# Antibody Fv edits against ribosomal protein uS17c

The target is small ribosomal subunit protein uS17c from Mucorales.

Target sequence: MRQNFLGMVVSNAMQKTVKVKVTKTVLHPKVLKHIKTYKNYLVHDENQLCQLGDVVRIETCRPLSKHKHFTVSEIVRSANKGFSSQAPAAAAPSTSSTATSS

Starting Fv: VH: EVQLQQSGAELVKAGASVKLSCPASGLSSYGYSTHWVKQRPEQGLEWIGRINHNHGLTKFDPKFQGKATITADTSSNTAYLQLSSLTSEDTAVYYCARFVTSSLQYWGQGTTLTVSS VL: DIQMTQSSSSFSVSLGDRVTITCKATEDIDQFLAWYQQKPGSAPRLLISGASDLATGVPSRFSGSGSGKDYTLSITSLQTEDVATYYCQQSYGSSYTFGGGTKLEIK

Predicted complex (target, then binder):
Amino acid sequence: MRQNFLGMVVSNAMQKTVKVKVTKTVLHPKVLKHIKTYKNYLVHDENQLCQLGDVVRIETCRPLSKHKHFTVSEIVRSANKGFSSQAPAAAAPSTSSTATSS
Amino acid sequence: EVQLQQSGAELVKAGASVKLSCPASGLSSYGYSTHWVKQRPEQGLEWIGRINHNHGLTKFDPKFQGKATITADTSSNTAYLQLSSLTSEDTAVYYCARFVTSSLQYWGQGTTLTVSS
Amino acid sequence: DIQMTQSSSSFSVSLGDRVTITCKATEDIDQFLAWYQQKPGSAPRLLISGASDLATGVPSRFSGSGSGKDYTLSITSLQTEDVATYYCQQSYGSSYTFGGGTKLEIK
């Protein structure tokens, strides 16, 4: 069965591969409330167009490697202004306070 | 500039098949799929399906399963829609469009298909 | 699969009116919704993506809003060139279904 999911790109550091976090809403069997669960997929990005924070549709494909069974089908939402990009923590020194009150 | 130059109008007999083309120009590698949309005379838009350009995977609205086949040729940047076992219900304008960040941004001009008895 | 309903198939409107067109999904589509305008004899044109993001070149009298299952397209100060049919489309589900369309007609 072919499957497709929406997910957010959380890593694009690998060559032609992105890590996509898929959020699923499921009914919790004991609480009887809908909850969110997450799963990460290694997803093929042939054109290397995906960026961190993009929302993409991924689809099952023939295995491209041992762990890569999905490919990027569409960029459904771009990260340009609609998503937070995470800067490396070391690149944000203004958030640390070294101020000693006088 | 992006252009989707759809093939010309078709007049085809009931029971036959037809293959419509959607060559694209001016489109970079942005956007991974071409979508096909049907519009019967004086009716609304119906989503037929899409094809991913890189690996050829397709998805169809259940209504068009068995009726429509979508293929693509990446070397010519062309997508195709084939319709089989044509009936009068298939008489419509067929649009191709490229999905670019959240929406169908680029549309072809449409191909009119007329199915005669 | 997700169905999109536009409750009014047509509106009779006057120039200068504020017009509101609604679109309802059968399930939460998380603002993955676009609006298109189509004039007779032409392909549809994108107006709004992401429920509220105005496409390039679209006049500011158009706006979109909504969340969950319920979405609206608004046109303030209707112009003659706005006489057209308007469609919503969701891209949340696996089938990217359209609403049935809402046609604006001048009284």

Every structure and outcome here reflects a computed view of the interface, and none comes from a laboratory measurement.

## CDR-L1 and the contacts around target Glu74

The first candidate changes L:Gln31 to Glu in CDR-L1, where the glutamine has no lasting target contact. (H: and L: mark the sequentially numbered heavy and light chains; unprefixed residues are the target's.) The edit is predicted to be neutral, so the starting design remains the running best. In a shifted pose, the glutamate only grazes Arg77, probably too loosely for the opposite charges to matter.

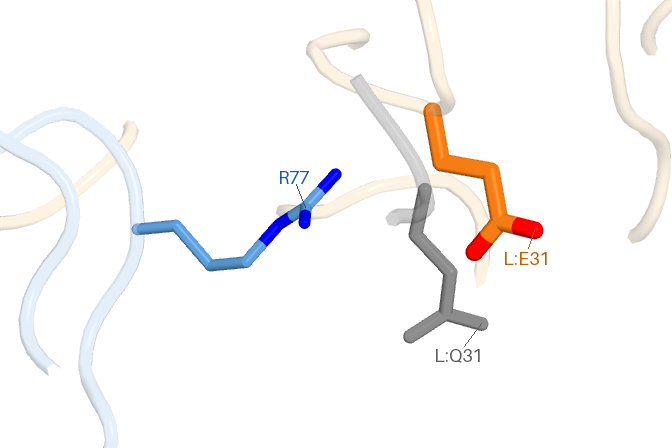
L:Gln31 to Glu near Arg77, with the old side chain gray, the new one orange and the target blue. Only one of the repeated predictions is pictured each time, with dashes for its possible hydrogen bonds; some don't hold up in repeat predictions, and the text doesn't count them.

The next candidate combines H:Gly31 to Tyr and H:Ser33 to Asp in CDR-H1 with L:Tyr96 to Ser in CDR-L3. H:Gly31 brushes Leu49, H:Ser33 hydrogen-bonds to Glu74, and L:Tyr96 bonds to both Arg57 and Glu74. The combination is predicted to be strongly deleterious, and no reliable pose emerges. Repulsion between the aspartate and Glu74 is plausible, though the edits cannot be separated.

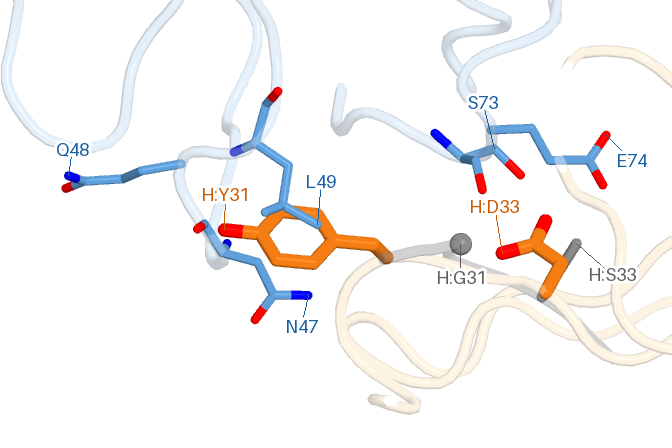
H:Gly31 to Tyr and H:Ser33 to Asp, overlaid on the earlier pose near Leu49 and Glu74.

Another set comprises H:Ser33 to Pro, H:Phe99 to Arg in CDR-H3, and L:Ser94 to Ile in CDR-L3. Both original heavy-chain residues rest against Glu74, while L:Ser94 lightly contacts Asn4 and Arg57. This is a far poorer predicted binder, with uncertain placement on the target. Proline removes the hydroxyl at H:33 and restricts the backbone, but any of the edits could be responsible.

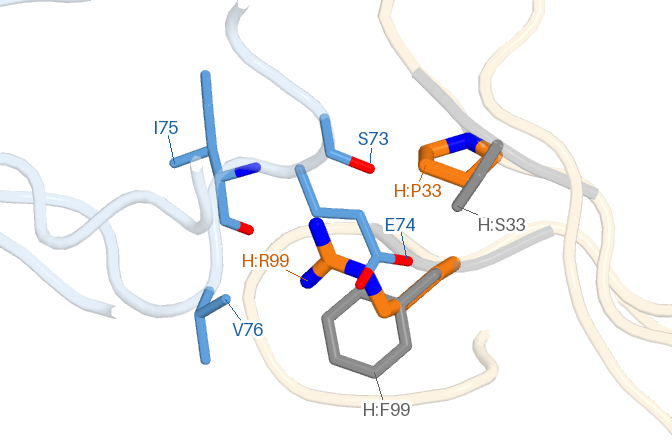
H:Phe99 to Arg and H:Ser33 to Pro, overlaid on the earlier pose along Ser73 to Val76.

## CDR-H2 and the CDR3 loops

In CDR-H2, H:Leu57 to Pro replaces a side chain that skims Arg2, Glu59, Thr60, Cys61 and Thr71. Predicted binding is essentially unchanged, and the leucine stays. Proline settles against Glu59, apparently an even trade for those loose contacts.

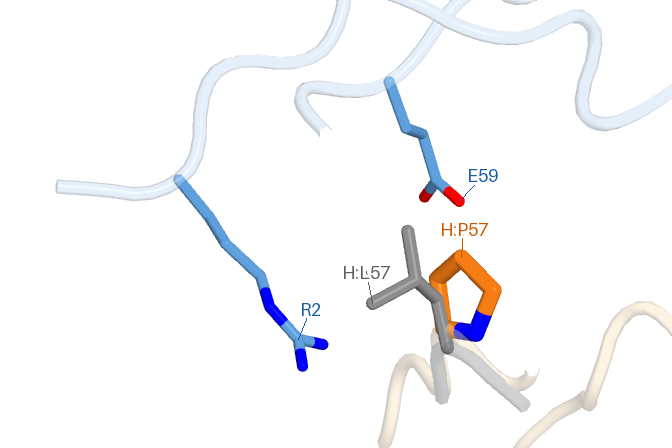
H:Leu57 to Pro near Arg2 and Glu59, with the old binder overlaid on the new pose.

H:Phe99 to Pro exchanges the aromatic ring that lies against Glu74. This edit alone is predicted to weaken binding greatly. Without a dependable pose the cause is open: the ring may supply needed packing, or proline may distort the base of CDR-H3.

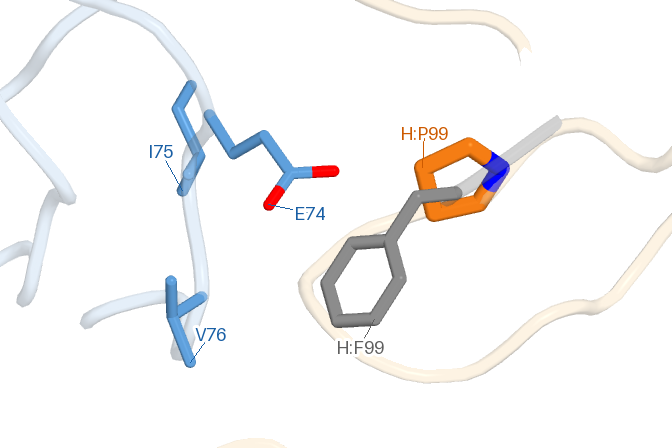
H:Phe99 to Pro, overlaid on the earlier pose beside Glu74, Ile75 and Val76.

L:Tyr96 to Met replaces a residue that both lies against and hydrogen-bonds to Arg57 and Glu74. The change is computed to be neutral and is not kept. Methionine makes only glancing contact with those residues and Val76, while the pose moves and H:Arg50 gains a hydrogen bond to Ser73. The tyrosine's bonds appear dispensable here, perhaps because other binder residues also engage its partners.

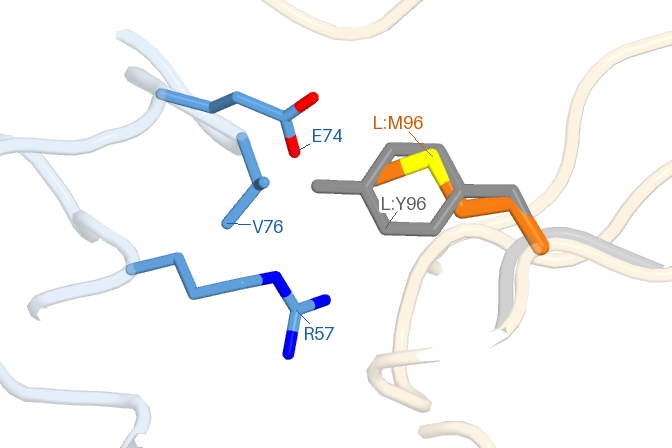
L:Tyr96 to Met near Arg57, Glu74 and Val76, with the old binder overlaid on the new pose.

## CDR-H1 between target Leu49 and Glu74

H:Ser33 to Lys puts a long, positive side chain in place of the hydroxyl bonded to Glu74. The result is computed to be highly unfavorable, and the complex has no trustworthy pose. Although lysine complements the glutamate's charge, this position probably lacks room for it.

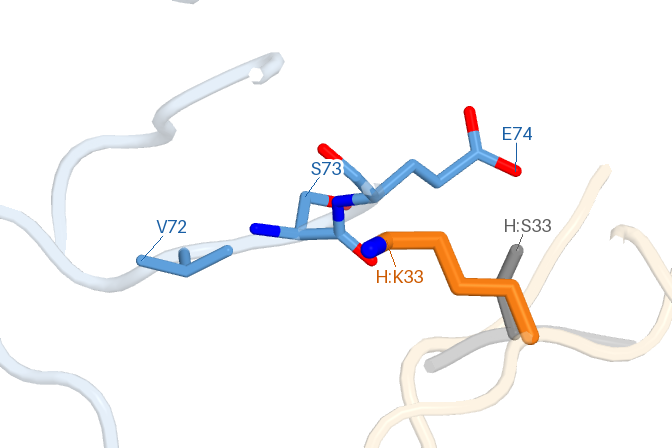
H:Ser33 to Lys, overlaid on the earlier pose beside Val72, Ser73 and Glu74.

H:Tyr30 to Gly removes a ring that just reaches Leu49. The edit is predicted to be neutral, leaving the running best as it is. Glycine makes no persistent contact, though H:Arg50 gains a bond to Ser73 and H:His55 meets Leu64. The ring seems to contribute little.

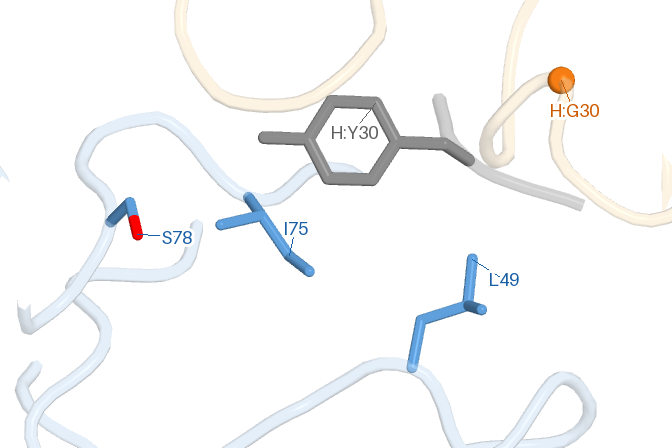
H:Tyr30 to Gly, shown with Leu49, Ile75 and Ser78.

The next candidate joins H:Tyr32 to Val, H:Asn54 to Arg in CDR-H2, and L:Phe32 to Gln in CDR-L1. H:Tyr32 hydrogen-bonds to Asp45 and lies against Asn47, Leu49 and the strand from Val72 to Ile75. H:Asn54 contacts Glu46, and L:Phe32 covers Leu6, Val55, Val76 and Arg77. Together the edits are predicted to weaken binding severely, leaving no credible pose. A polar glutamine on a largely hydrophobic patch is one possible cause among several.

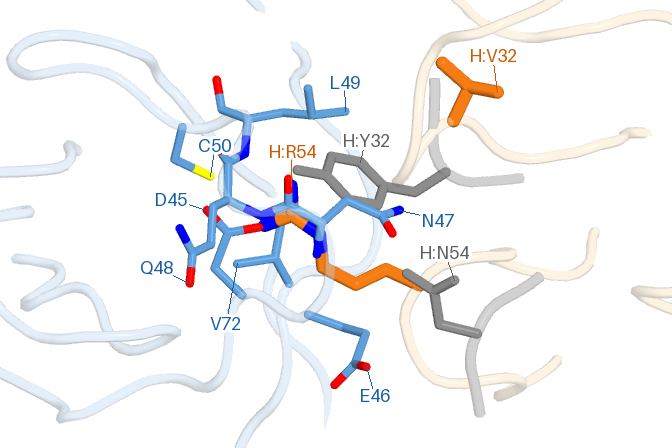
H:Tyr32 to Val and H:Asn54 to Arg, overlaid on the earlier pose near Asp45 to Cys50 and Val72.

## CDR-H3 along target Ile75 and Val76

H:Ser102 to Gly alters a residue that hydrogen-bonds to the Val76 backbone through both its main chain and its hydroxyl. The edit is predicted to be beneficial, and this candidate becomes the running best. As the pose shifts, glycine forms a main-chain hydrogen bond with Ile75, and H:Arg50 bonds to Ser73. Glycine's flexibility may let the loop fit the strand more comfortably. The Ser73 bond is a less likely explanation, since neutral candidates also gain it.

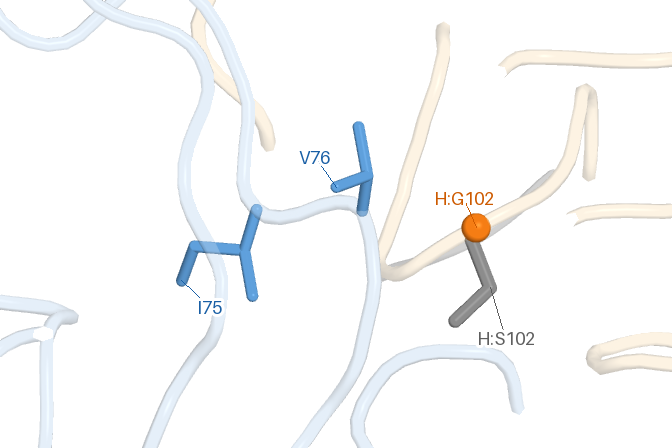
H:Ser102 to Gly beside Ile75 and Val76, with the old binder overlaid on the new pose.

On that background come H:Thr101 to Val and, in CDR-L3, L:Ser91 to Arg and L:Tyr96 to Asn. H:Thr101 shares a main-chain bond with Ile75 and touches Ser78, the L:Ser91 backbone bonds to Arg57, and L:Tyr96 bridges Arg57 and Glu74. The candidate is a poorer predicted binder and is set aside. L:Arg91 keeps its backbone bond and adds a salt bridge to Glu74. However, H:Val101 loses the Ile75 bond, L:Asn96 scarcely reaches Arg57, and H:Asn52 releases the Val72 backbone. These losses may outweigh the new charge pair.

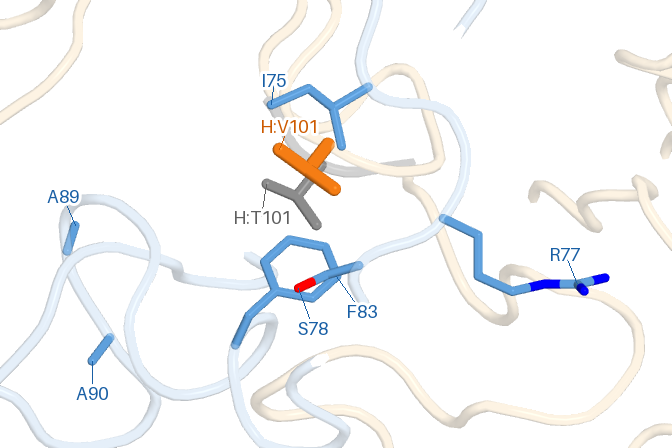
H:Thr101 to Val, with target residues including Ile75, Arg77 and Ser78.

## The CDR1 loops at target Asn47, Leu49 and Val76

H:Tyr32 to Ile, H:Ser33 to Thr and L:Phe32 to Leu are tested together. In the running best, the tyrosine bonds to Asp45 and the Leu49 backbone amid broad packing, the serine bonds to Glu74, and the phenylalanine covers Val55, Val76 and Arg77. The set is predicted to strengthen binding, and all three edits carry forward. In the altered pose, H:Thr33 preserves the Glu74 bond, L:Leu32 still lies against Val76 and Arg77, and H:Ile32 merely brushes Leu49. Retaining a small hydroxyl and a hydrophobic cover may make the set tolerable, but the sparser contacts do not explain the gain or single out an edit.

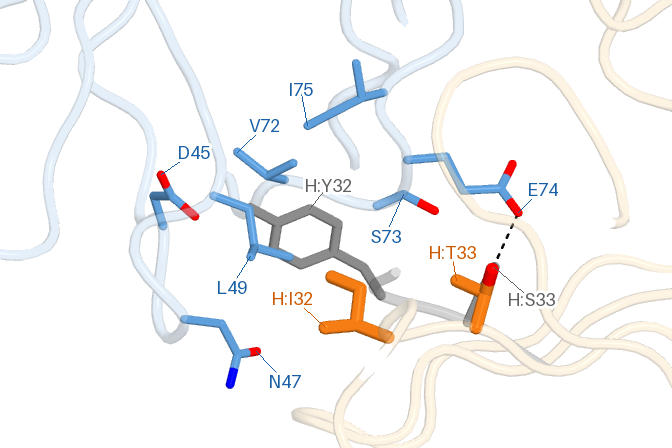
H:Tyr32 to Ile and H:Ser33 to Thr, with Asp45, Asn47, Leu49 and Val72 to Ile75.

H:Tyr30 to Glu replaces a ring that now has no stable target contact. This edit is computed to be favorable and joins the running best. The glutamate only skims Leu49, but a shift in pose brings H:Ser29 against Asn47 and H:Leu57 against Arg2. Because glycine here is neutral in the starting design, ring removal alone may not suffice; the benefit could come indirectly from repositioning.

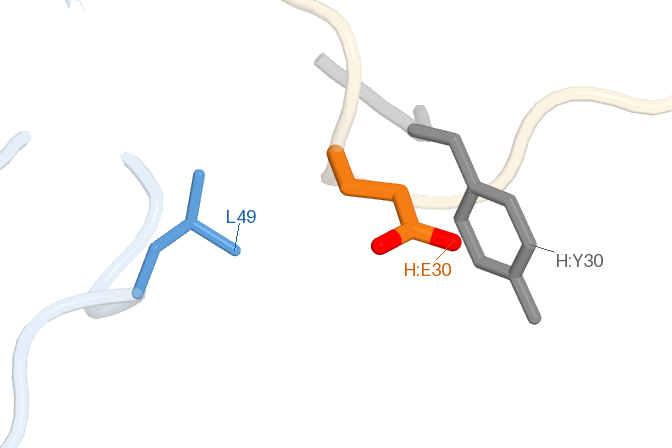
H:Tyr30 to Glu beside Leu49.

Next door, H:Ser29 to Asn changes a residue that rests on Asn47 and bonds to it through the binder backbone. The predicted effect is neutral, so serine is retained. Asparagine keeps that bond, adds others to the side chain and backbone of Asn47, and reaches Leu49. The added bonds may only repay the cost of displacing water from these polar groups.

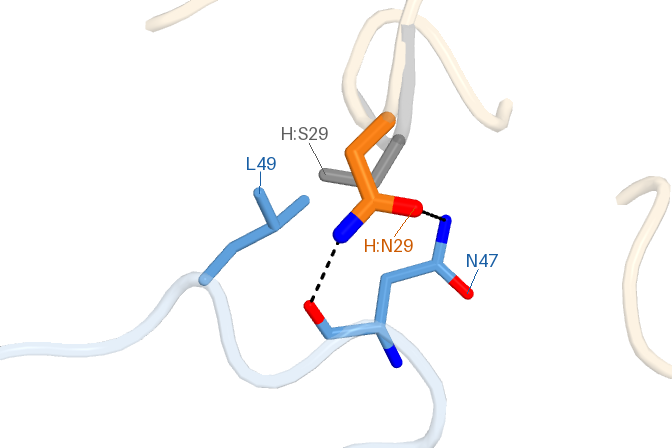
H:Ser29 to Asn beside Asn47 and Leu49.

## Along the target strand from Val72 to Arg77

In CDR-L2, L:Gly50 to Phe adds a ring at a position with no sustained contact. The edit is predicted to be deleterious and is dropped. Phenylalanine lies against Arg77, which loses both its hydrogen bond to the L:Asp30 backbone and its packing with L:Leu32. The ring appears to displace more useful interactions.

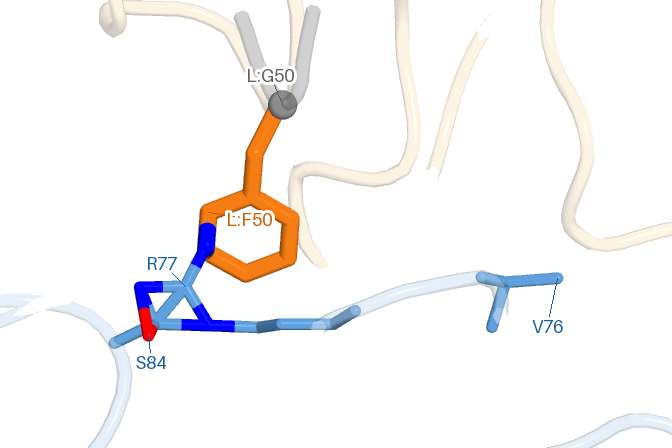
L:Gly50 to Phe, shown with Val76, Arg77 and Ser84.

H:Thr33 to Tyr swaps the small residue bonded to Glu74 for an aromatic one that also carries a hydroxyl. The outcome is a much poorer predicted binder, and threonine stays. Tyrosine still touches Glu74 but bonds to the Ser73 backbone instead, and H:Leu57 loses contact with Arg2 and Cys61 as the pose moves. Taken with the lysine result, this suggests that H:33 needs a short side chain able to bond directly to Glu74.

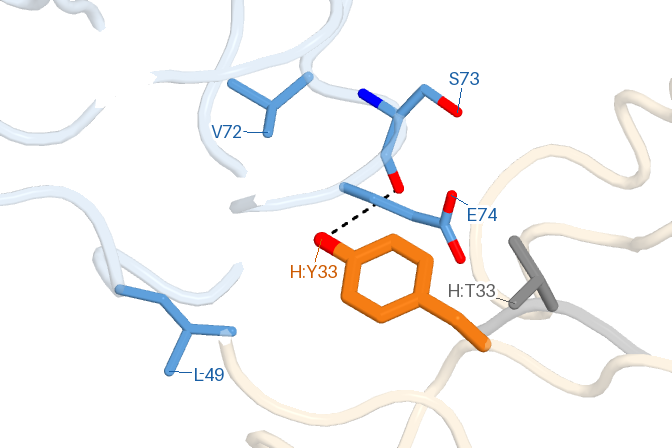
H:Thr33 to Tyr, shown with Leu49, Val72, Ser73 and Glu74.

Another candidate combines H:Ile32 to Ser, H:Asn52 to Thr in CDR-H2, and L:Tyr96 to Leu. The isoleucine loosely contacts Asn47, Leu49, Val72 and Ser73, the asparagine bonds to the Val72 backbone, and the tyrosine bonds to Arg57 and Glu74. The combination is computed to be unfavorable and is not adopted. H:Thr52 bonds to Glu59 and Ser73 instead, while H:Ser32 and L:Leu96 hold no lasting contact and H:Arg50 loses a salt bridge to Glu74. Reduced engagement of Glu74 may be the cause, although no edit is isolated.

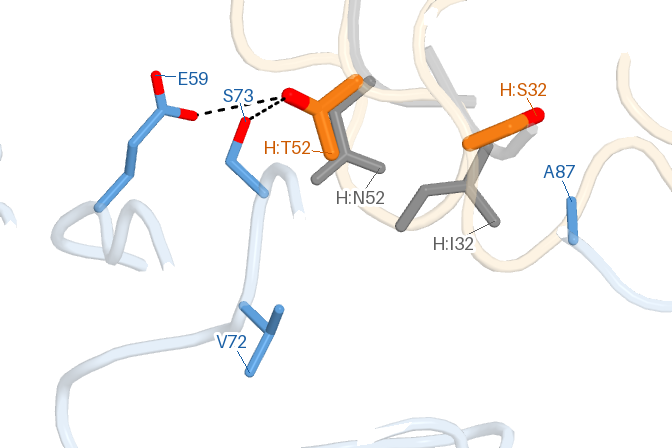
H:Asn52 to Thr and H:Ile32 to Ser near Glu59, Val72 and Ser73, with the old binder overlaid on the new pose.

## The interface as a whole

The overall best design carries H:Tyr30 to Glu, H:Tyr32 to Ile, H:Ser33 to Thr, H:Ser102 to Gly and L:Phe32 to Leu. It is a far better predicted binder than the start, and its interface is modelled with moderate confidence.

Final Fv: VH: EVQLQQSGAELVKAGASVKLSCPASGLSSEGITTHWVKQRPEQGLEWIGRINHNHGLTKFDPKFQGKATITADTSSNTAYLQLSSLTSEDTAVYYCARFVTGSLQYWGQGTTLTVSS VL: DIQMTQSSSSFSVSLGDRVTITCKATEDIDQLLAWYQQKPGSAPRLLISGASDLATGVPSRFSGSGSGKDYTLSITSLQTEDVATYYCQQSYGSSYTFGGGTKLEIK

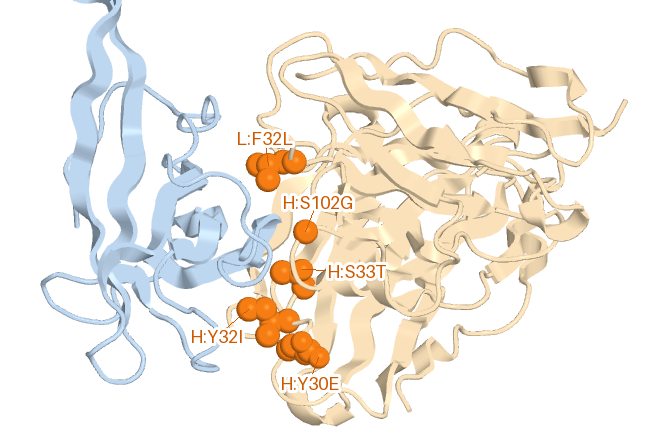
The final complex, with the target pale blue, the binder pale orange and side chains that differ from the start as orange spheres.

The predictions favor a binder that surrounds target Glu74 and fits closely along its strand. Glu74 receives hydrogen bonds from H:Thr33, H:His35 and L:Tyr96, a salt bridge from H:Arg50, and packing from H:Phe99. The clearest preference is for a small hydroxyl side chain at H:33. Phenylalanine is best retained at H:99, whereas L:96 tolerates methionine in the starting design. The strand's backbone is held by H:Asn52 at Val72 and by a flexible glycine at H:102 pairing with Ile75.

Around this core, the modelled CDR-L3 backbone holds Arg57, L:Asp30 pairs with Arg77, and a hydrophobic residue at L:32 covers Val76. Glutamate is favored over tyrosine at H:30. Neither H:32 nor L:32 has to be aromatic, at least when isoleucine and leucine accompany H:Thr33.

The predictions disfavor long or bulky residues at H:33, proline at H:99 and a large ring at L:50. They favor preserving the close fit at Glu74 and Arg77 over adding a complementary charge or an extra contact that disturbs it.